# Substitutions in a minibinder against a Crp/Fnr family regulator

The target, a Crp/Fnr family transcriptional regulator from an unclassified Methylobacterium (possibly a single domain): MDQPQRSSISNRLLKMLSDEDFTRLAPHLHLVELPLQHMLIEASQPVEHLYFIESGISSITNEGSLGRVEIGIVGREGVSGAVPVLTGGDRIPNDQYMQLPGEGYRIDADVLSAAVEESRSLRRLLLRYVQVEFVQVRQTAYVNATYTIETRLARWLLMCHDRVDGDELRVK

The starting binder, 68 residues long: SEVEEITKKITKVQKEYKKENGRDLNLYDFINFKDPKMKKLRKLSKELLKKTGISGTNFKEIIQLLKQ

Structure prediction before any mutation:
């Protein structure tokens, strides 16, 4: 199987890799379909694969006895499962699944973990991405606690719209 | 207030959509470029966020944070 070419990749983290980091990771990236509701992460189960989102939108949710709450979204700017790779853990207490179908580059967690240990530049990029998620989640918490449902919905819908390719929309 | 006025306009669009379609709007409806109601809703949503000062999560800002 041929490695993915960087020029054909839409995922922003993969495009921002150094040449060395891209060469290190490319043989281990496998393009897969991510259909609607496909689970990327199951809460409290080992994270065995990470997905660099190529298209579509995934939702991160927190489940409680009163229901499921969406706490963040990830599209082509990001990756599932970066935290345990960076911390040396193996799981996250939140589900993550596809809300708008697409594609993603799958990589084994062990492979990415080893690469992070060998490359400061890769580790720093992934840490900056975790900061992006942290900023989003903190803003969501603030908005949910202090603003009306209309503001919450407006913010969420615009974040989703920003992650859809160009001005063209696909209705499914 | 101005925030309250925009919020009322957003609610009106949502209620009219539900009345016409028999269901609440969803993500697929919202991202439909061809629907003039959704274009109006997106414009109102942008105005609302601007007036409230909520930021830090749009795609351009994310890309800037990643480029440090």
């Amino acid at each position: 199987m041929d490695q993915p070419q960087r020029s054909s990749i839409s995922n922003r983290l993969l495009k921002m890799l150094s040449d060395e980091d891209f060469t290190r990771l490319a043989p281990h990236l496998h393009l897969v379909e991510l259909p609607l509701q496909h689970m990327l992460i199951e809460a409290s189960q080992p994270v065995e694969h990470l997905y660099f989102i190529e298209s579509g939108i995934s939702s991160i949710t927190n489940e409680g006895s009163l229901g499921r709450v969406e706490i963040g979204i990830v599209g082509r700017e990001g990756v599932s499962g970066a935290v345990p790779v960076l911390t040396g853990g193996d799981r996250i207490p939140n589900d993550q699944y596809m809300q708008l179908p697409g594609e993603g580059y799958r990589i084994d967690a062990d492979v990415l973990s080893a690469a992070v240990e060998e490359s400061r530049s890769l580790r720093r990029l992934l840490l900056r991405y975790v900061q992006v998620e942290f900023v989003q989640v903190r803003q969501t918490a603030y908005v949910n606690a202090t603003y009306t449902i209309e503001t919450r919905l407006a913010r969420w819908l615009l974040m989703c719209h920003d992650r859809v390719d160009g001005d063209e929309l696909r209705v499914k | 207030s101005e925030v309250e006025e925009i919020t009322k306009k957003i609610t009106k669009v949502q209620k009219e959509y539900k009345k016409e379609n028999g269901r609440d709007l969803n993500l697929y409806d919202f991202i439909n470029f061809k629907d003039p109601k959704m274009k109006k809703l997106r414009k109102l949503s942008k105005e609302l966020l601007k007036k409230t000062g909520i930021s830090g999560t749009n795609f351009k800002e994310i890309i800037q944070l990643l480029k440090q």

The site centred on the target helix spanning Glu150 to Arg163, which was met by the binder's helices 1 to 3. Binder helix 2 and the following loop also reached target Gln99, Leu100 and the loop from Val164 to Leu169. Binder residues 54 to 58 led past target Tyr147 and Gln139 into helix 4, which lay against target Arg12, Leu13, Met16, Glu77, Arg128, Tyr129 and Val132.

All structures and binding outcomes here were computed, with no experiment behind them. Each variant was built from, and compared with, the best design up to that point, called the reference.

## Helix 4 and the flanks of the site

The substitution p.Asn58Thr produced predicted binding equivalent to the reference. Both side chains only grazed target Asp162, so little was at stake in this loop position. Small gains and losses elsewhere did not change the picture.

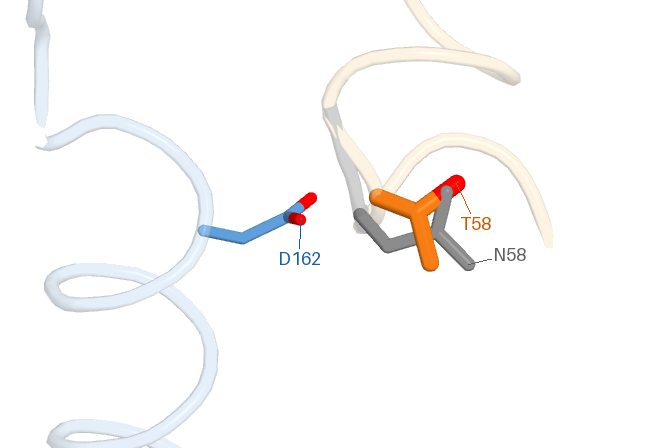
The p.Asn58Thr substitution beside target Asp162, with the old side chain gray, the new one orange and target residues blue. The close-ups each come from a single predicted structure, whose polar contacts are dashed; the text goes by what most predictions agree on, which may be fewer bonds.

Given p.Ile63Asn, the variant was expected to equal the reference. In helix 4, packing against target Arg12 became a hydrogen bond to it, while binder Ser55 and Phe59 lost backbone hydrogen bonds. Arginine offers both a greasy stem and a polar tip, which may be why either partner served.

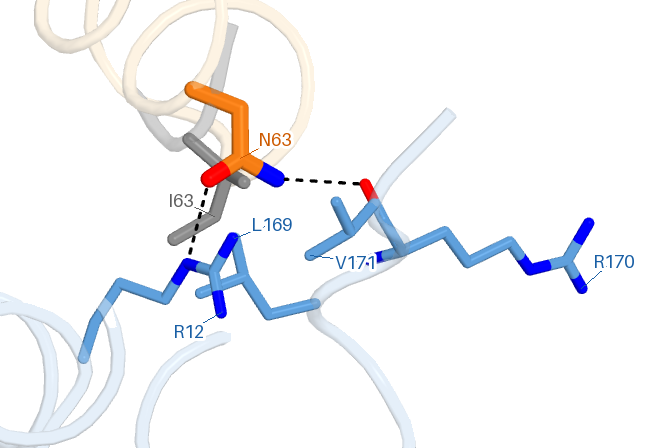
The p.Ile63Asn substitution with target Arg12, Leu169, Arg170 and Val171.

The binder bearing p.Ile10Met, p.Leu27Ala, p.Phe33Tyr and p.Arg42Ile was modelled to engage the target about as tightly as the reference. Binder Met10 reached target Ala154, and binder Ile42 added target Leu158 to the existing His161 contact. However, binder Ala27 lost target Cys160, and binder Tyr33 only brushed the loop where phenylalanine had packed. Gains and losses may have cancelled.

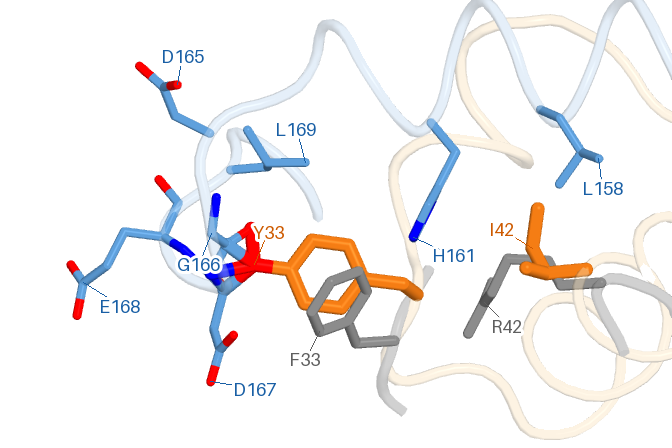
The p.Phe33Tyr and p.Arg42Ile substitutions with target Leu158, His161 and Asp165 to Leu169.

With p.Gln14Ser and p.Leu66Met, the binder performed like the reference in the prediction. Helix 1 gave up only marginal contact with target Glu150 and Leu153. Binder Met66 stopped packing against target Arg128 but kept Leu13, Met16, Tyr129 and Val132, suggesting that a flexible hydrophobic chain could stand in for leucine.

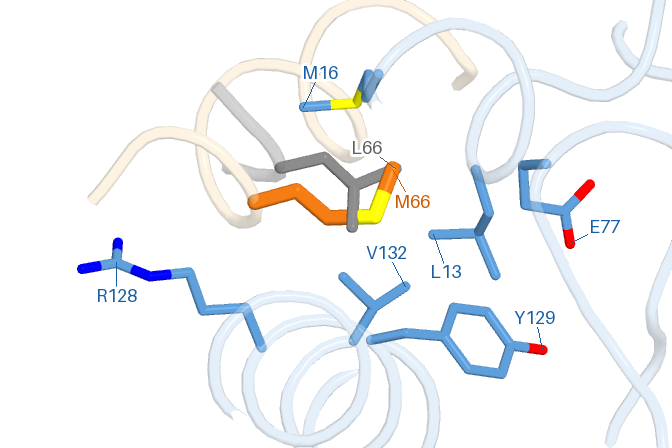
The p.Leu66Met substitution among target Leu13, Met16, Glu77, Arg128, Tyr129 and Val132.

For p.Leu25Trp, p.Leu27Trp, p.Tyr28Trp and p.Leu48Thr together, the prediction was greatly reduced binding. The complex could not be modelled with confidence, so the new contacts were unknown. Binder Leu27 had sat against target Gln99, Trp156 and Cys160, Tyr28 against target Leu100, and Leu48 against target Thr151. Crowding by the tryptophans around helix 2 was plausible, but no single substitution could be blamed.

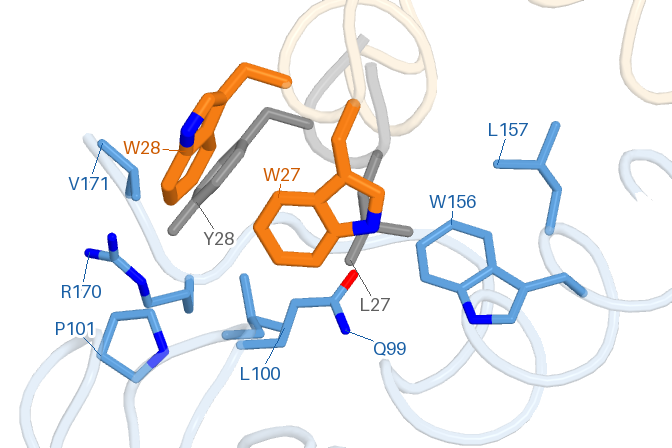
The p.Leu27Trp and p.Tyr28Trp substitutions with target Gln99, Leu100, Pro101, Trp156 and Leu157.

When p.Gln68Arg was introduced, the computed binding was essentially no different. The binder's terminal residue went from skimming target Arg128 to forming a backbone hydrogen bond with it. That bond had also appeared in several variants that kept glutamine, so it did not require arginine. The starting design remained the reference.

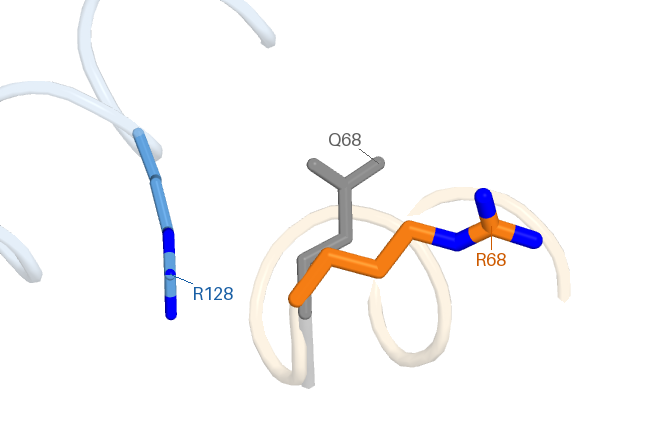
The p.Gln68Arg substitution next to target Arg128.

The pair p.Phe33Tyr and p.Ile62Thr produced tighter predicted binding and became the reference. Binder Tyr33 kept target His161 but lost Gly166 and Leu169. In helix 4, Thr62 preserved isoleucine's packing against target Glu77 and Val132 and added a hydrogen bond to target Arg163. Threonine is branched like isoleucine but carries a hydroxyl, a sensible fit between charged and hydrophobic neighbours, although its contribution was not isolated.

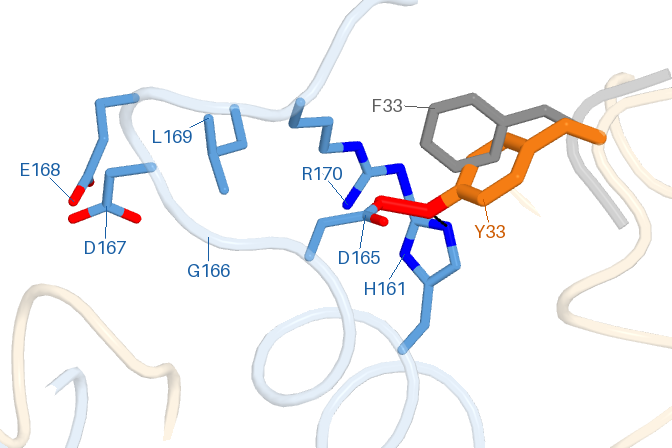
The p.Phe33Tyr substitution with target His161 and Asp165 to Arg170.

Given p.Lys46Phe and p.Thr57Arg, the variant was expected to fall short of the reference. Binder Phe46 in helix 3 hardly reached target Leu158, where lysine had packed. Binder Thr57 had nestled against target Gln136, Gln139 and Met159, with a backbone hydrogen bond to Arg163, whereas Arg57 held no stable contact. A long cationic chain may have fitted poorly there, but either substitution could have contributed.

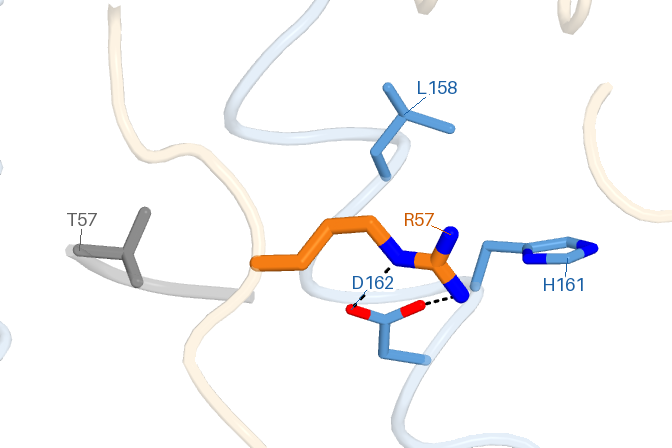
The p.Thr57Arg substitution, with the old binder laid onto the new pose, near target Leu158, His161 and Asp162.

The binder bearing p.Leu66Glu was predicted to engage the target less tightly than the reference. Glutamate kept the packing and backbone hydrogen bond with target Arg128 but abandoned Leu13, Met16, Tyr129 and Val132. Binder Thr57 and Thr62 also lost contacts. The likely cause was a charge placed in a hydrophobic patch, which the nearby arginine did not offset.

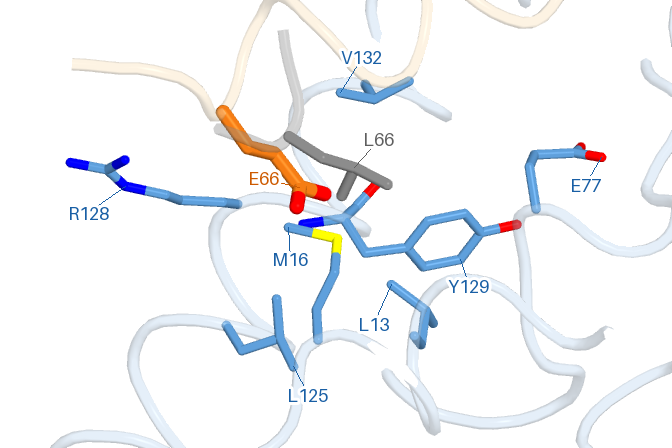
The p.Leu66Glu substitution with target Leu13, Met16, Arg128, Tyr129 and Val132.

## Along the target's central helix

With p.Thr7Glu, p.Leu27Val, p.Tyr33Lys and p.Arg42Ile, the binder outperformed the reference by a large predicted margin and replaced it. Binder Glu7 gained a hydrogen bond to target Thr148, despite lying near the like charge of Glu150. Binder Val27 kept target Cys160 and traded Leu157 for Gln99, while binder Ile42 covered target Leu157, Leu158 and His161. Binder Lys33 hydrogen-bonded to the backbone of target His161 and Val164.

Lysine suits the exposed carbonyls at the end of a helix, and isoleucine suits a leucine-rich face. Still, the credit belonged to the set, particularly since p.Arg42Ile had already appeared in a neutral variant.

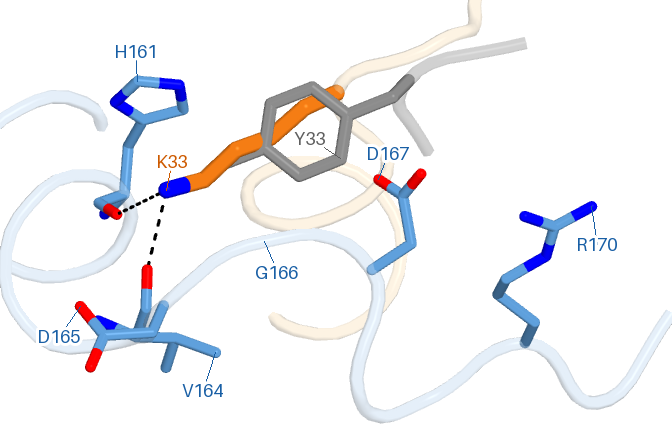
The p.Tyr33Lys substitution with target His161, Val164, Asp165, Gly166 and Asp167.

For p.Leu49Tyr, the prediction was sharply reduced binding. Leucine in binder helix 3 had packed against target Arg155 and Leu158, and tyrosine kept only Leu158. Further away, binder Lys33 lost its bond to target Val164. The rigid ring probably did not fit where the helices met and disturbed their alignment.

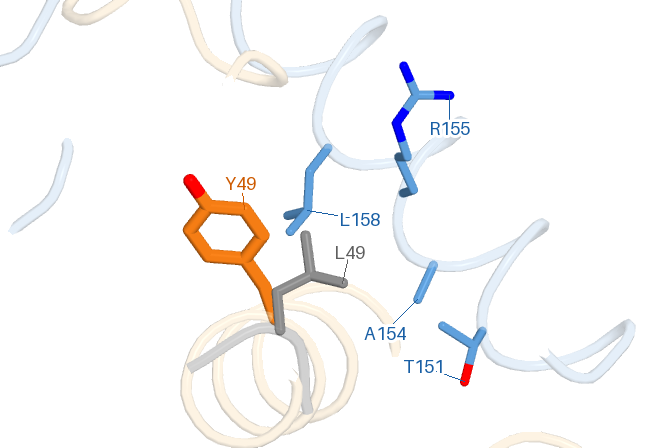
The p.Leu49Tyr substitution with target Thr151, Ala154, Arg155 and Leu158.

When p.Leu48Ala was introduced, the modelled complex was weaker. Binder Leu48 had rested on target Thr151, and alanine made no lasting contact. A methyl group was apparently too short to bridge the gap, so even this modest piece of packing seemed to matter.

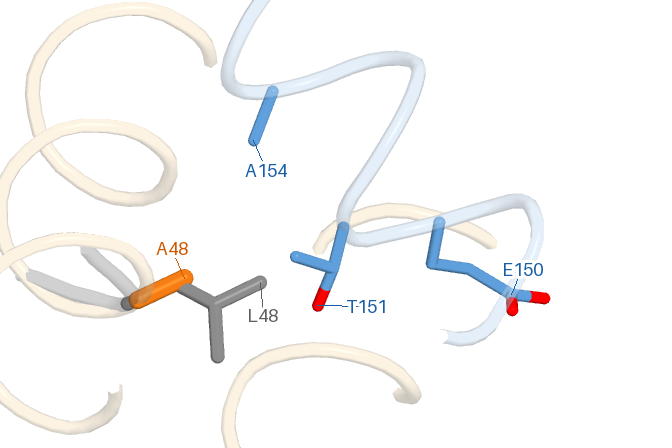
The p.Leu48Ala substitution opposite target Glu150, Thr151 and Ala154.

Together, p.Gln14Arg and p.Leu66Phe produced looser predicted binding. Binder Arg14 exchanged packing on target Leu153 for a salt bridge with Glu150. Binder Phe66 touched the same hydrophobic patch as leucine but lost the backbone hydrogen bond to target Arg128. The ring may have been too bulky, though the effects could not be separated. The new salt bridge was not enough to rescue the pair.

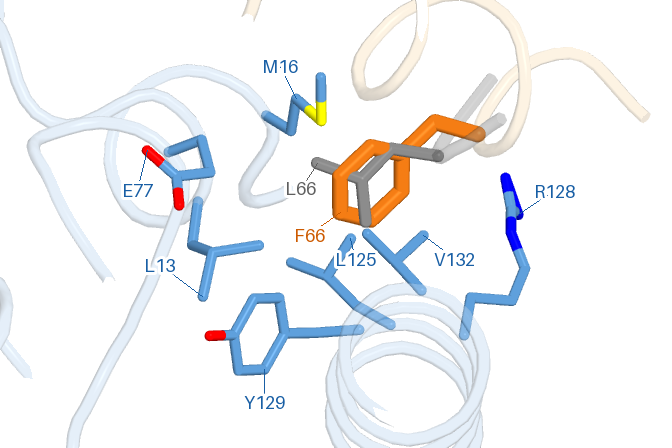
The p.Leu66Phe substitution among target Leu13, Met16, Arg128, Tyr129 and Val132.

## The loop before helix 4 and the neighbouring helices

Given p.Gln14Val, p.Asn58Glu, p.Thr62Met and p.Gln68Glu, the variant was expected to roughly equal the reference, which was retained. Binder Val14 loosened its contact with target Leu153, and binder Glu68 let go of target Arg128. Binder Glu58 gained target Leu158 but sat near the like charge of Asp162. Binder Met62 packed against target Val132 and Gln136, giving up Glu77 and the bond to Arg163. New backbone hydrogen bonds to target Arg155 and Asp162 may have compensated.

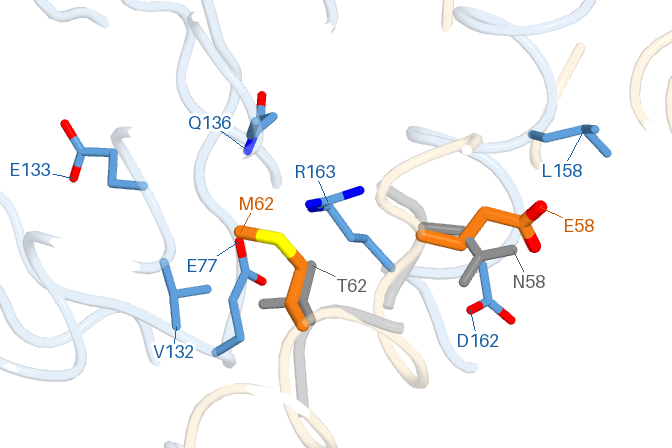
The p.Thr62Met and p.Asn58Glu substitutions with target Glu77, Val132, Gln136, Leu158, Asp162 and Arg163.

The binder bearing p.Gly56Ala was predicted to engage the target more tightly and became the reference. Glycine had only grazed target Arg155 and Met159, whereas alanine packed against Leu158 and made a backbone hydrogen bond to Arg155. Binder Ser55 also bonded to target Arg155, and binder Asn58 to target Asp162. The added methyl probably filled a small space while restricting the loop to a useful shape.

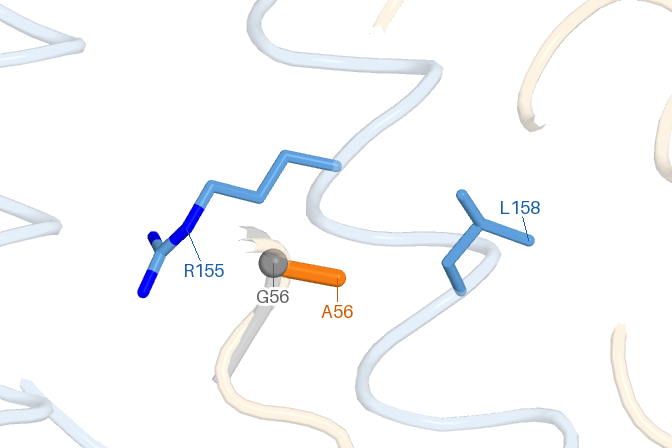
The p.Gly56Ala substitution beside target Arg155 and Leu158.

With p.Asn26Ala and p.Leu65Ile, the binder underperformed the reference in the prediction. Position 26 lost a faint contact with target Trp156, Ile65 kept leucine's contacts with target Val132 and Val135, and binder Phe30 lost its backbone bond to target His161. These small shifts did not clearly explain the result. Asparagine often caps the start of a helix, so binder helix 2 may have lost some support.

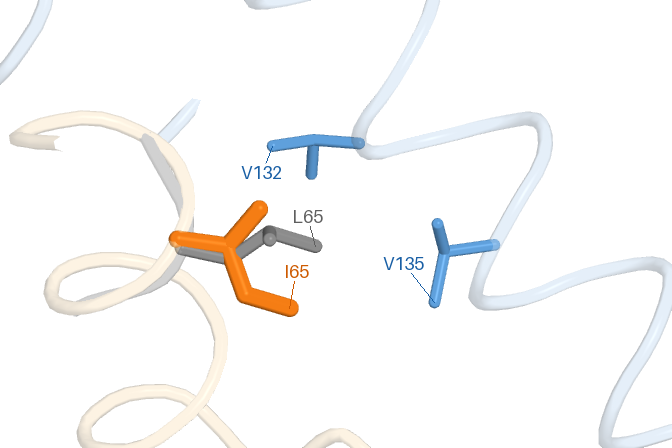
The p.Leu65Ile substitution with target Val132 and Val135.

For p.Ser55Ile, the prediction was no real effect on binding. This loop residue kept its backbone hydrogen bond to target Arg155 and lost the one to Gln139, while binder Asn58 lost its bond to target Asp162. Position 55 interacted through its main chain, which probably explained its tolerance of a very different side chain.

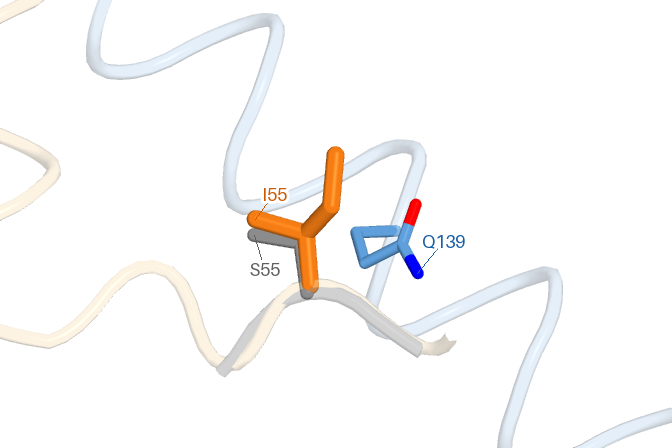
The p.Ser55Ile substitution near target Gln139.

When p.Phe30Ala was introduced, the computed complex was tighter, making this the new reference. Alanine in helix 2 kept target Trp156 and the backbone hydrogen bond to His161 but relinquished Leu153, Leu157 and Cys160. Meanwhile, binder Leu25 gained target Leu153, and binder Val27 gained target Trp156. Removing the ring may have let its neighbours settle closer, even though the position itself touched less.

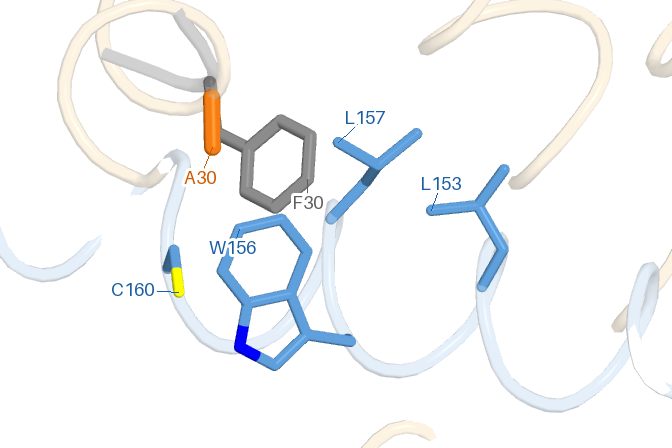
The p.Phe30Ala substitution with target Leu153, Trp156, Leu157 and Cys160.

## The whole interface

The best design overall carried p.Thr7Glu, p.Leu27Val, p.Phe30Ala, p.Phe33Lys, p.Arg42Ile, p.Gly56Ala and p.Ile62Thr. Its interface was modelled with confidence, and its predicted binding was far better than that of the starting design.

Its sequence: SEVEEIEKKITKVQKEYKKENGRDLNVYDAINKKDPKMKKLIKLSKELLKKTGISATNFKETIQLLKQ

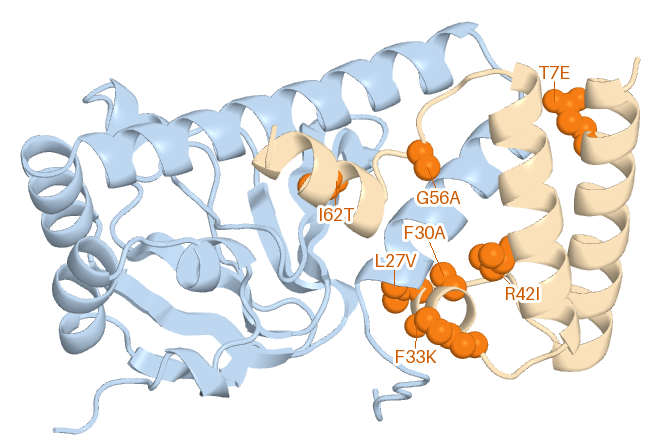
The whole final complex, with the target pale blue, the binder pale orange and side chains that differ from the start shown as orange spheres.

Along the target helix from Thr151 to His161, the predictions favored aliphatic side chains of the right size: binder Leu48 against target Thr151, Leu49 against target Arg155 and Leu158, and small alanines at binder positions 30 and 56. Single substitutions supported each of these. Binder Leu66 anchored the separate patch of target Leu13, Met16, Tyr129 and Val132, where methionine also appeared acceptable.

Binder Val27 and Ile42 added hydrophobic packing, while polar groups served the margins: Glu7 at target Thr148, Lys33 at the backbone around target His161, and Thr62 at target Arg163. These were favored only in combinations. Binder positions 55, 58, 63 and 68 tolerated the replacements tried.

The predictions argued against tyrosine at binder position 49, truncation at 48 and glutamate at 66. Less certainly, they disfavored clustered tryptophans around helix 2, arginine at 57 and phenylalanine at 66. Overall, they favored compact hydrophobic packing that left the binder's backbone free to hydrogen-bond with the target.